# Mutating a minibinder against thiamine-phosphate synthase

The target, thiamine-phosphate synthase from Vibrionaceae: MNTEKTLNPYRLYLVTDDQQDLDTLKNVVSEAVAGGVTMVQVREKQGDVMAFIERAKAVKAILAGTGVPLIINDRVDVALAVDADGVHLGQSDMPAEIARDLIGPDKLLGLSIETEAQLEEADSLPVDYLGLSAIFATPTKTNINKEWGVRREVV

The starting binder, an 85-residue miniprotein: MSAREYRHAKFKANLKRAKERRKRLKEIFREVDESGNDNIELALMKSTKELISDILKMEDIIKSEKGEDAPVTAKDYLDLLESLE

Modelled complex:
Amino acid sequence: MNTEKTLNPYRLYLVTDDQQDLDTLKNVVSEAVAGGVTMVQVREKQGDVMAFIERAKAVKAILAGTGVPLIINDRVDVALAVDADGVHLGQSDMPAEIARDLIGPDKLLGLSIETEAQLEEADSLPVDYLGLSAIFATPTKTNINKEWGVRREVV
Amino acid sequence: MSAREYRHAKFKANLKRAKERRKRLKEIFREVDESGNDNIELALMKSTKELISDILKMEDIIKSEKGEDAPVTAKDYLDLLESLE
Repeated sequence: MNTEKTLNPYRLYLVTDDQQDLDTLKNVVSEAVAGGVTMVQVREKQGDVMAFIERAKAVKAILAGTGVPLIINDRVDVALAVDADGVHLGQSDMPAEIARDLIGPDKLLGLSIETEAQLEEADSLPVDYLGLSAIFATPTKTNINKEWGVRREVV
Repeated sequence: MSAREYRHAKFKANLKRAKERRKRLKEIFREVDESGNDNIELALMKSTKELISDILKMEDIIKSEKGEDAPVTAKDYLDLLESLE
């Protein structure tokens, strides 16, 4: 259960792949929750907001009752539309203070950082957690991961 | 020696002396490595600033050795930490 990890200074979270079809996305999220991830971020770089909402709602339905929060990447408007548990921002997205005003004091707000200077600046921001932009590819495989998993591309 | 190389050497020397920090970092990256999903990322509590700074510095070292575009993995962090023992 996630309670054993409340003493850790970190959470493991899945960031979804917007190139997976909806059925694949749903299976990947279900397997990640069974595997012990403690947050799921829906990340969509495509421009179709209705598709983003549809995919976010599908993930929300899978996460219902699990205790795993749903986080929306970048799009505060989508997070509000699906009543997500929080928003995760990059350095070029909406400023954290504005996003906090929009989502309220009780939802989760995360911010990606890449540099020591950004880490220092984050002290004064109303965010709950910081994401590292480094890629953490884990080579451990399960049979299901082999069937649906796509290794994160080289970046 | 470039400025980047100097910073890396200074950080490695400091981390080599910091046994408890290395132990904590190993615990984190072992758990990440064992999680079993390619799209797992690490979200850290804002209050853990020193830990976050260490990870950013280790990433810079790893990229300088593998190439700026090479994938960075939990195993890379573990290998770096083991090299300091």

The site includes two strand segments of the target, Y13 to V15 and Y129 to I135, along with neighboring loops and a helix bearing E116, L119, E120 and D123. Binder residues 39 to 45 form a strand that pairs with both segments, while the binder's second and third helices lie against the surrounding surface.

All structures and changes in binding here come from a computer model, not from measurements. Each design mutates the best sequence so far, called the parent sequence.

## V72D

What does an aspartate do in the binder's loop at position 72? V72D is predicted to be strongly deleterious. The valine only grazes target I135 and F136, yet the mutant has no reliable binding pose. A charge may be unwelcome beside these hydrophobic residues, though so faint a contact explains little.

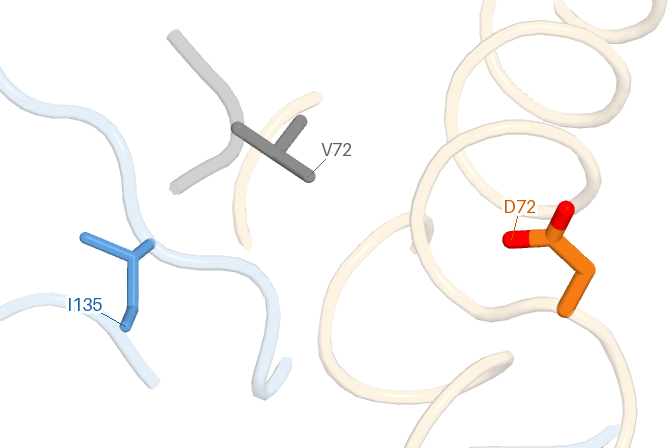
V72D overlaid on the parent pose near target I135, with the old side chain in gray, the new one in orange and target residues in blue. Only one of the repeated predictions is pictured each time, with dashes for its possible hydrogen bonds; the text counts only contacts that most of the models share.

## R24Y/E27V/F29I

How does the binder's second helix respond to R24Y/E27V/F29I? The combination is predicted to be very harmful. In the parent sequence, R24 rests on target P9, E27 brushes target Y10, and F29 makes no lasting contact. The model cannot place the mutant with confidence, and the loss cannot be assigned to any one mutation.

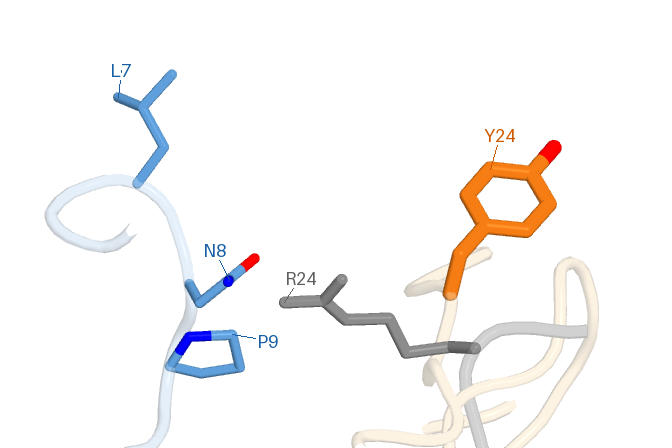
R24Y overlaid on the parent pose beside target L7, N8 and P9.

## L51N/S53E/I55F

What follows from L51N/S53E/I55F in the binder's third helix? This design is predicted to be highly deleterious. Originally, S53 hydrogen bonds to target E116, I55 lies against target L132, and L51 has no steady partner on the target. Afterward, no convincing pose emerges. Glutamate could repel E116, phenylalanine could crowd L132, or asparagine could weaken the helix.

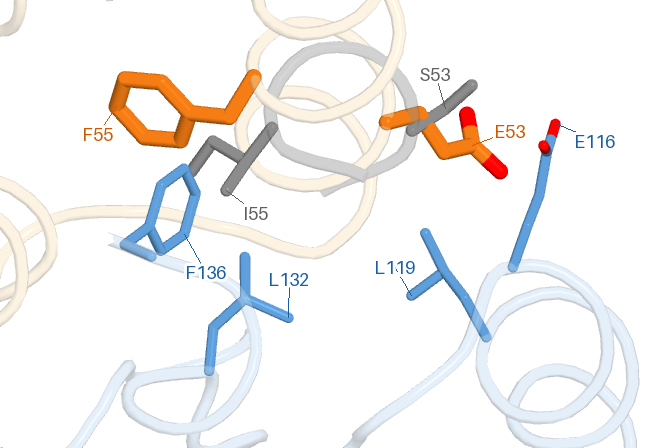
S53E and I55F with target E116, L119, L132 and F136.

## I40Y/E41M/Y77W

How does I40Y/E41M/Y77W fare, with mutations in the binder's strand and fourth helix? It is predicted to be severely harmful. In the parent sequence, I40 touches target L12, while E41 pairs with the backbone of target Y13 and leans on V15. Binder Y77 has no consistent target contact. The mutant lacks a dependable pose, so the individual effects stay hidden.

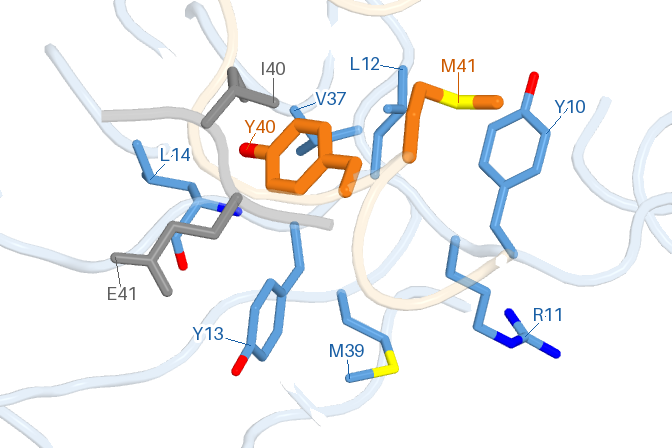
I40Y and E41M overlaid on the parent pose, with target Y10 through L14, V37 and M39.

## M45P

What happens with proline at the end of the binder's strand? M45P is predicted to be beneficial, and it enters the parent sequence. The methionine packs against target P9 and makes a backbone hydrogen bond to it. Proline gives up both interactions and only skims target Y10, D128 and Y129. The contacts do not explain the gain, but the rigid ring may favor a useful backbone shape where the strand becomes a loop.

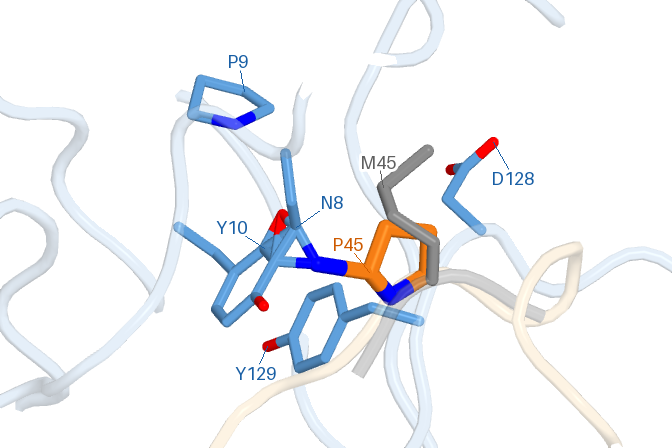
M45P among target N8, P9, Y10, D128 and Y129.

## L44F/P71A

What is the effect of L44F/P71A, in the binder's strand and a later loop? The pair is predicted to be neutral, so the parent sequence stands. Like leucine, F44 bonds to the backbone of target L130 and packs against Y10 and L132, and it also reaches P9. Binder A71 loses the proline's contact with target F136, which binder V32 now touches. Either both mutations are mild or their effects cancel.

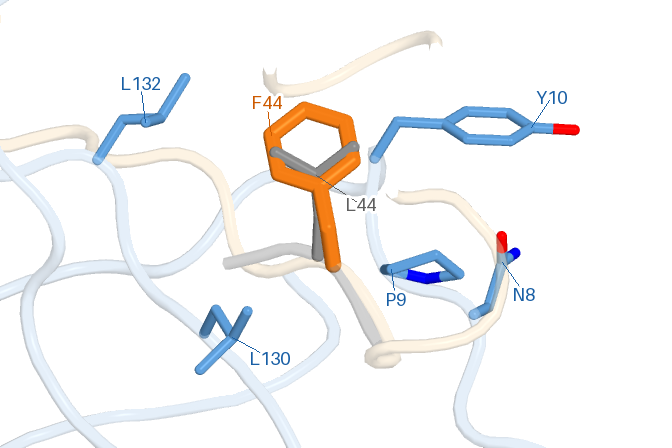
L44F with target N8, P9, Y10, L130 and L132.

## I55W

How does tryptophan suit position 55 in the binder's third helix? I55W is predicted to be harmful. Both side chains lie against target L132, but in the mutant, binder K46 loses its packing with target D123 and its backbone hydrogen bond to D128. The large ring may nudge the helix and preceding loop out of place without finding a new partner.

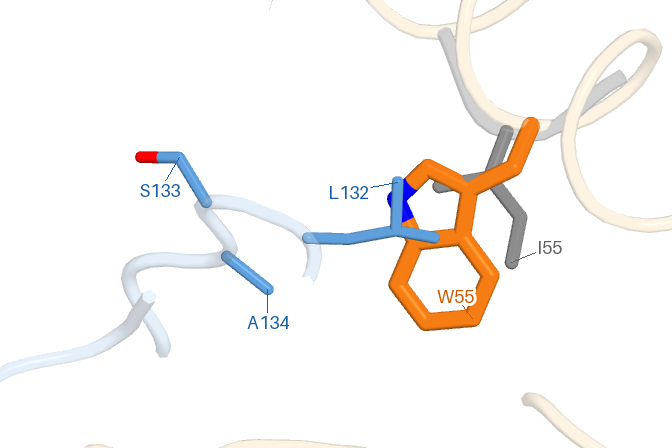
I55W beside target L132, S133 and A134.

## N39S/L44V/I52V

What comes of the smaller side chains in N39S/L44V/I52V? Together they are predicted to be harmless, with no gain to carry forward. Binder N39 only grazes the target around I135, whereas S39 makes a backbone hydrogen bond to target V15. Binder V44 loses its packing against target Y10 and L132 but stays bonded to the L130 backbone. Binder V52 keeps target L119, L130 and L132 and adds I113. Elsewhere, the salt bridge from binder K49 to target E120 disappears.

With both phenylalanine and valine tolerated, position 44 seems to depend more on backbone pairing than on side-chain size.

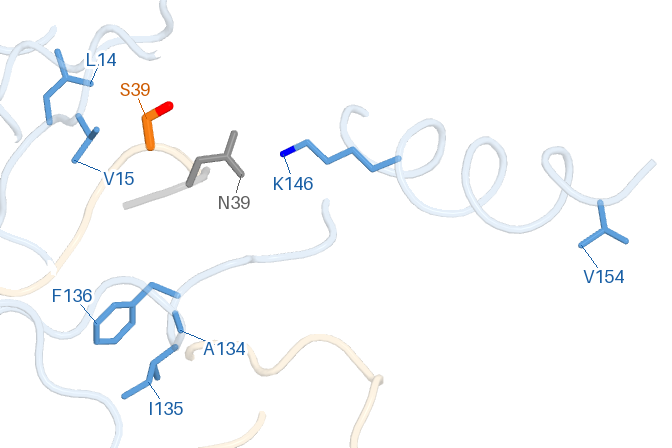
N39S near target L14, V15, A134, I135 and F136.

## I52L/A74P

What does I52L/A74P do in the binder's third and fourth helices? It is predicted to be strongly beneficial, and both mutations join the parent sequence. L52 occupies the same hydrophobic patch as isoleucine, formed by target L119, L130 and L132. P74 trades a backbone hydrogen bond with target F136 for packing against it.

Binder S35, K46 and L56 gain contacts with target L12, L130 and L132, respectively, while the binder's strand loses some with target R11, L12 and V15. Leucine's different branching may seat the helix better, but neither mutation is tested alone.

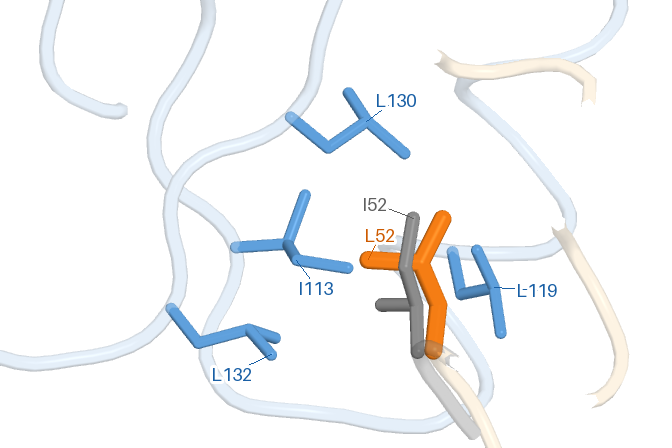
I52L with target I113, L119, L130 and L132.

## A43E/D69R

How do the charge changes of A43E/D69R, in the binder's strand and a loop, play out? They are predicted to be very deleterious. Binder A43 nestles against target Y10, Y13 and Y129. Glutamate loses Y10 but adds hydrogen bonds to Y13 and the backbones of R11 and G131. Binder R69 loses the aspartate's faint contact with target R151.

The pose shifts, breaking a salt bridge between binder E31 and target R11. Burying a charge among tyrosines may cost more than the new bonds repay, although R69 could also contribute.

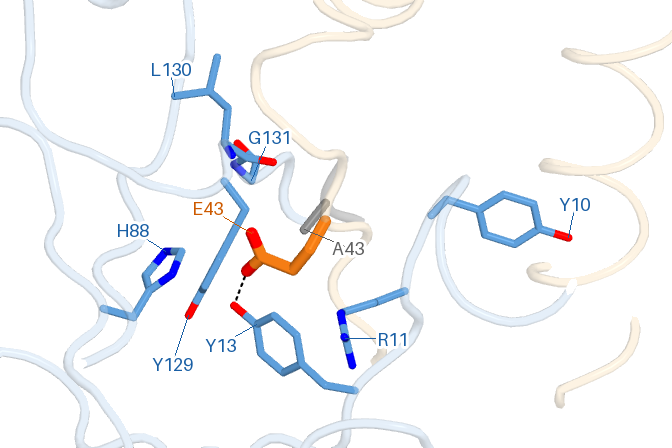
A43E with target Y10, R11, Y13, Y129 and G131.

## I40Q/P45V/K49Y

Where does I40Q/P45V/K49Y lead, spanning the binder's strand and third helix? It is predicted to be highly harmful. In the parent sequence, I40 packs against target Y13, P45 meets target Y10, and K49 forms a salt bridge with target D123. The mutant has no trustworthy pose. It removes a hydrophobic side chain, a backbone constraint and a positive charge at once, and any of these could matter.

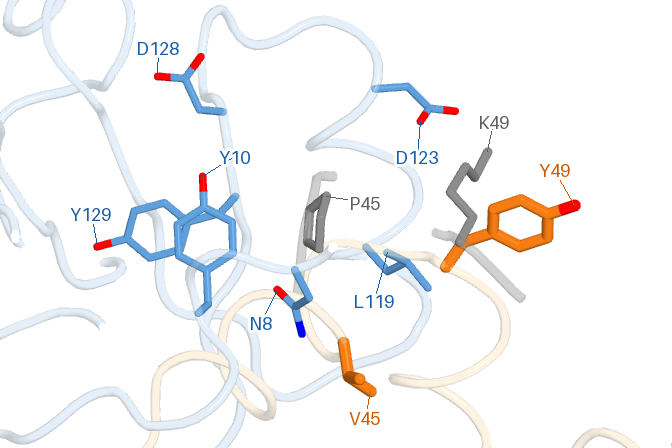
P45V and K49Y overlaid on the parent pose, with target Y10, L119, D123, D128 and Y129.

## S35G/P45E/A70T

What results from S35G/P45E/A70T, in the binder's second helix, strand and a loop? The trio is predicted to be strongly deleterious. G35 loses the serine's contact with target L12, and T70, like alanine, has no steady target partner. E45 exchanges the proline's packing on target Y10 for a backbone hydrogen bond to P9. The binder moves, and its E31 again separates from target R11. Losing proline while adding glycine may leave the backbone too flexible.

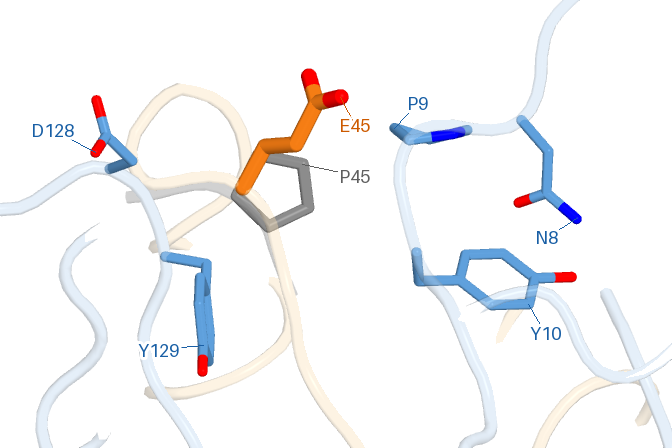
P45E near target N8, P9, Y10, D128 and Y129.

## L42M/D69W

How does the binder take L42M in its strand together with D69W in a loop? The pair is predicted to be very harmful. M42 keeps the backbone hydrogen bond to target L132 but loses the leucine's packing against it. W69 finds no stable partner, whereas aspartate brushes target R151. The pose changes as well. Branched leucine may fit better than flexible methionine, but both designs that replace D69 fare badly, so that loop is also a suspect.

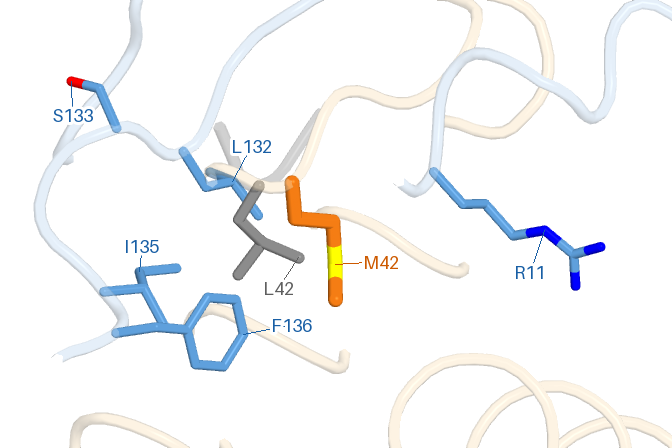
L42M with target R11, L132, S133, I135 and F136.

## F29L

What does F29L alone do in the binder's second helix? It is predicted to be severely deleterious. Phenylalanine has no lasting target contact, while leucine reaches target F136. However, the pose shifts, and binder E31 and S35 lose their hold on target R11 and L12, respectively. F29 may support the binder's own fold, positioning the residues that do meet the target.

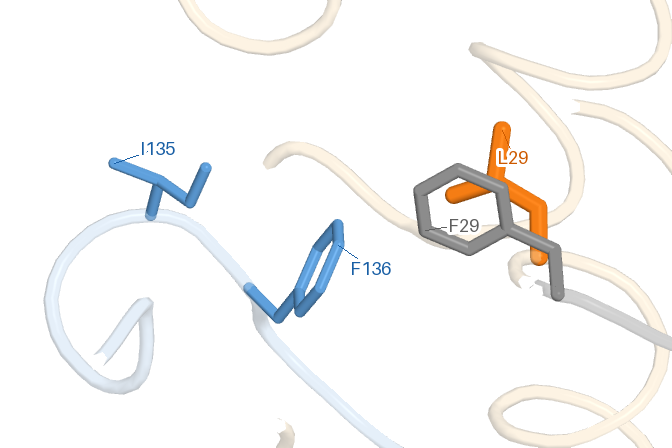
F29L near target I135 and F136.

## N37L/E41M/P74A

What is the outcome of N37L/E41M/P74A, across a binder loop, the strand and the fourth helix? It is predicted to be helpful and becomes the parent sequence. Binder N37 scarcely reaches target V37, whereas leucine settles against target A32. M41 keeps the glutamate's backbone bond and packing with target Y13 and adds H88 and G131, perhaps because an uncharged, flexible chain suits this spot. A74 restores the starting residue and only grazes target I135 and F136.

Binder N39 also gains hydrogen bonds to the backbones of target V15 and I135. No single mutation can take the credit, but E41M is evidently acceptable in this setting, despite the earlier result for I40Y/E41M/Y77W.

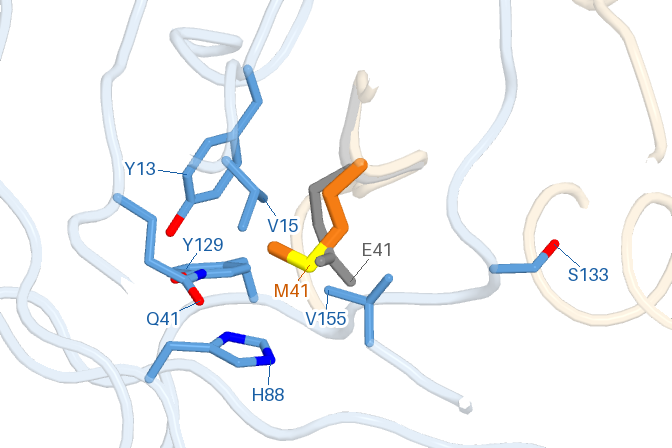
E41M among target Y13, V15, Q41, H88 and Y129.

## K46A

What changes with alanine in the loop just after the binder's strand? K46A is predicted to be neutral, leaving the parent sequence in place. Lysine hydrogen bonds to the backbones of target A122, D123 and L125 and packs against A122, V127 and L130. Alanine keeps only the L130 packing and a backbone bond to target D128, while adding contact with Y129. The lysine's polar bonds may do little more than replace bonds to water.

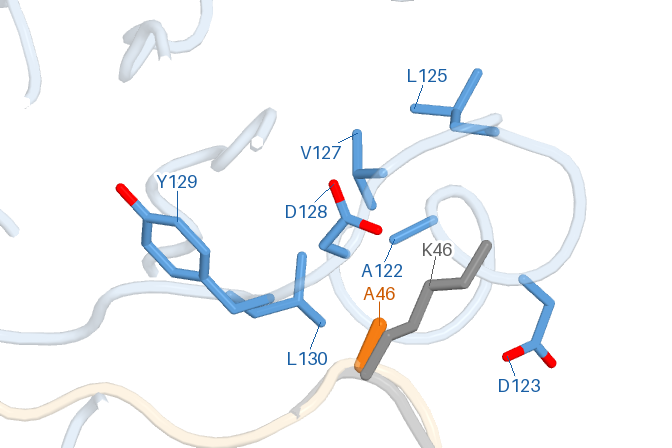
K46A with target A122, D123, L125, D128, Y129 and L130.

## What the target wants

The best design carries N37L/E41M/M45P/I52L. It has a confidently modelled interface and is predicted to bind far better than the start.

Its sequence: MSAREYRHAKFKANLKRAKERRKRLKEIFREVDESGLDNIMLALPKSTKELLSDILKMEDIIKSEKGEDAPVTAKDYLDLLESLE

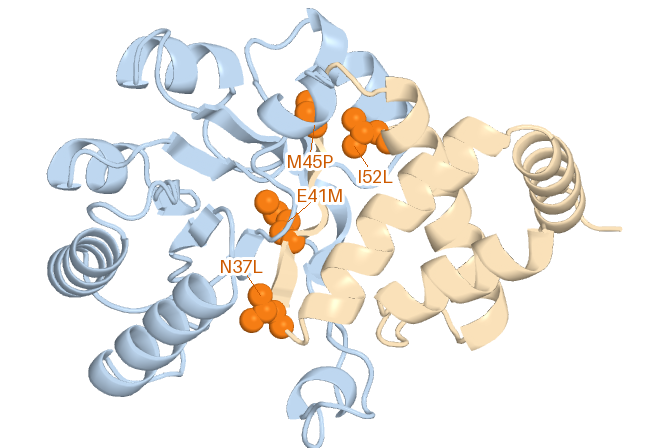
The final complex, with the target in pale blue, the binder in pale orange and side chains that differ from the start as orange spheres.

The predictions favor a binder strand at positions 39 to 44 that pairs with the backbones of target Y13, V15 and L130 to I135. Its preferred side chains are mostly nonpolar: isoleucine at 40, methionine at 41, leucine at 42 and a small alanine at 43, although these preferences come from combined mutations. Position 44 accepts hydrophobic residues of several sizes. Proline beats methionine at 45, and 46 can do without its lysine.

Beside the strand, the favored design covers target L119, L130 and L132 with aliphatic side chains at binder positions 52, 55 and 56, and sets binder L37 against target A32. Polar partners complete the interface: binder E31 with target R11, binder K49 with target E120 and D123, and binder S53 with target E116.

The predictions argue against tryptophan at binder position 55, aspartate at 72 and trimming F29 to leucine. Less certainly, they discourage a charge at 43 and replacing I40, P45 or D69. New contacts alone are a poor guide here, since every design with a shifted pose gains some and is still predicted to bind much worse.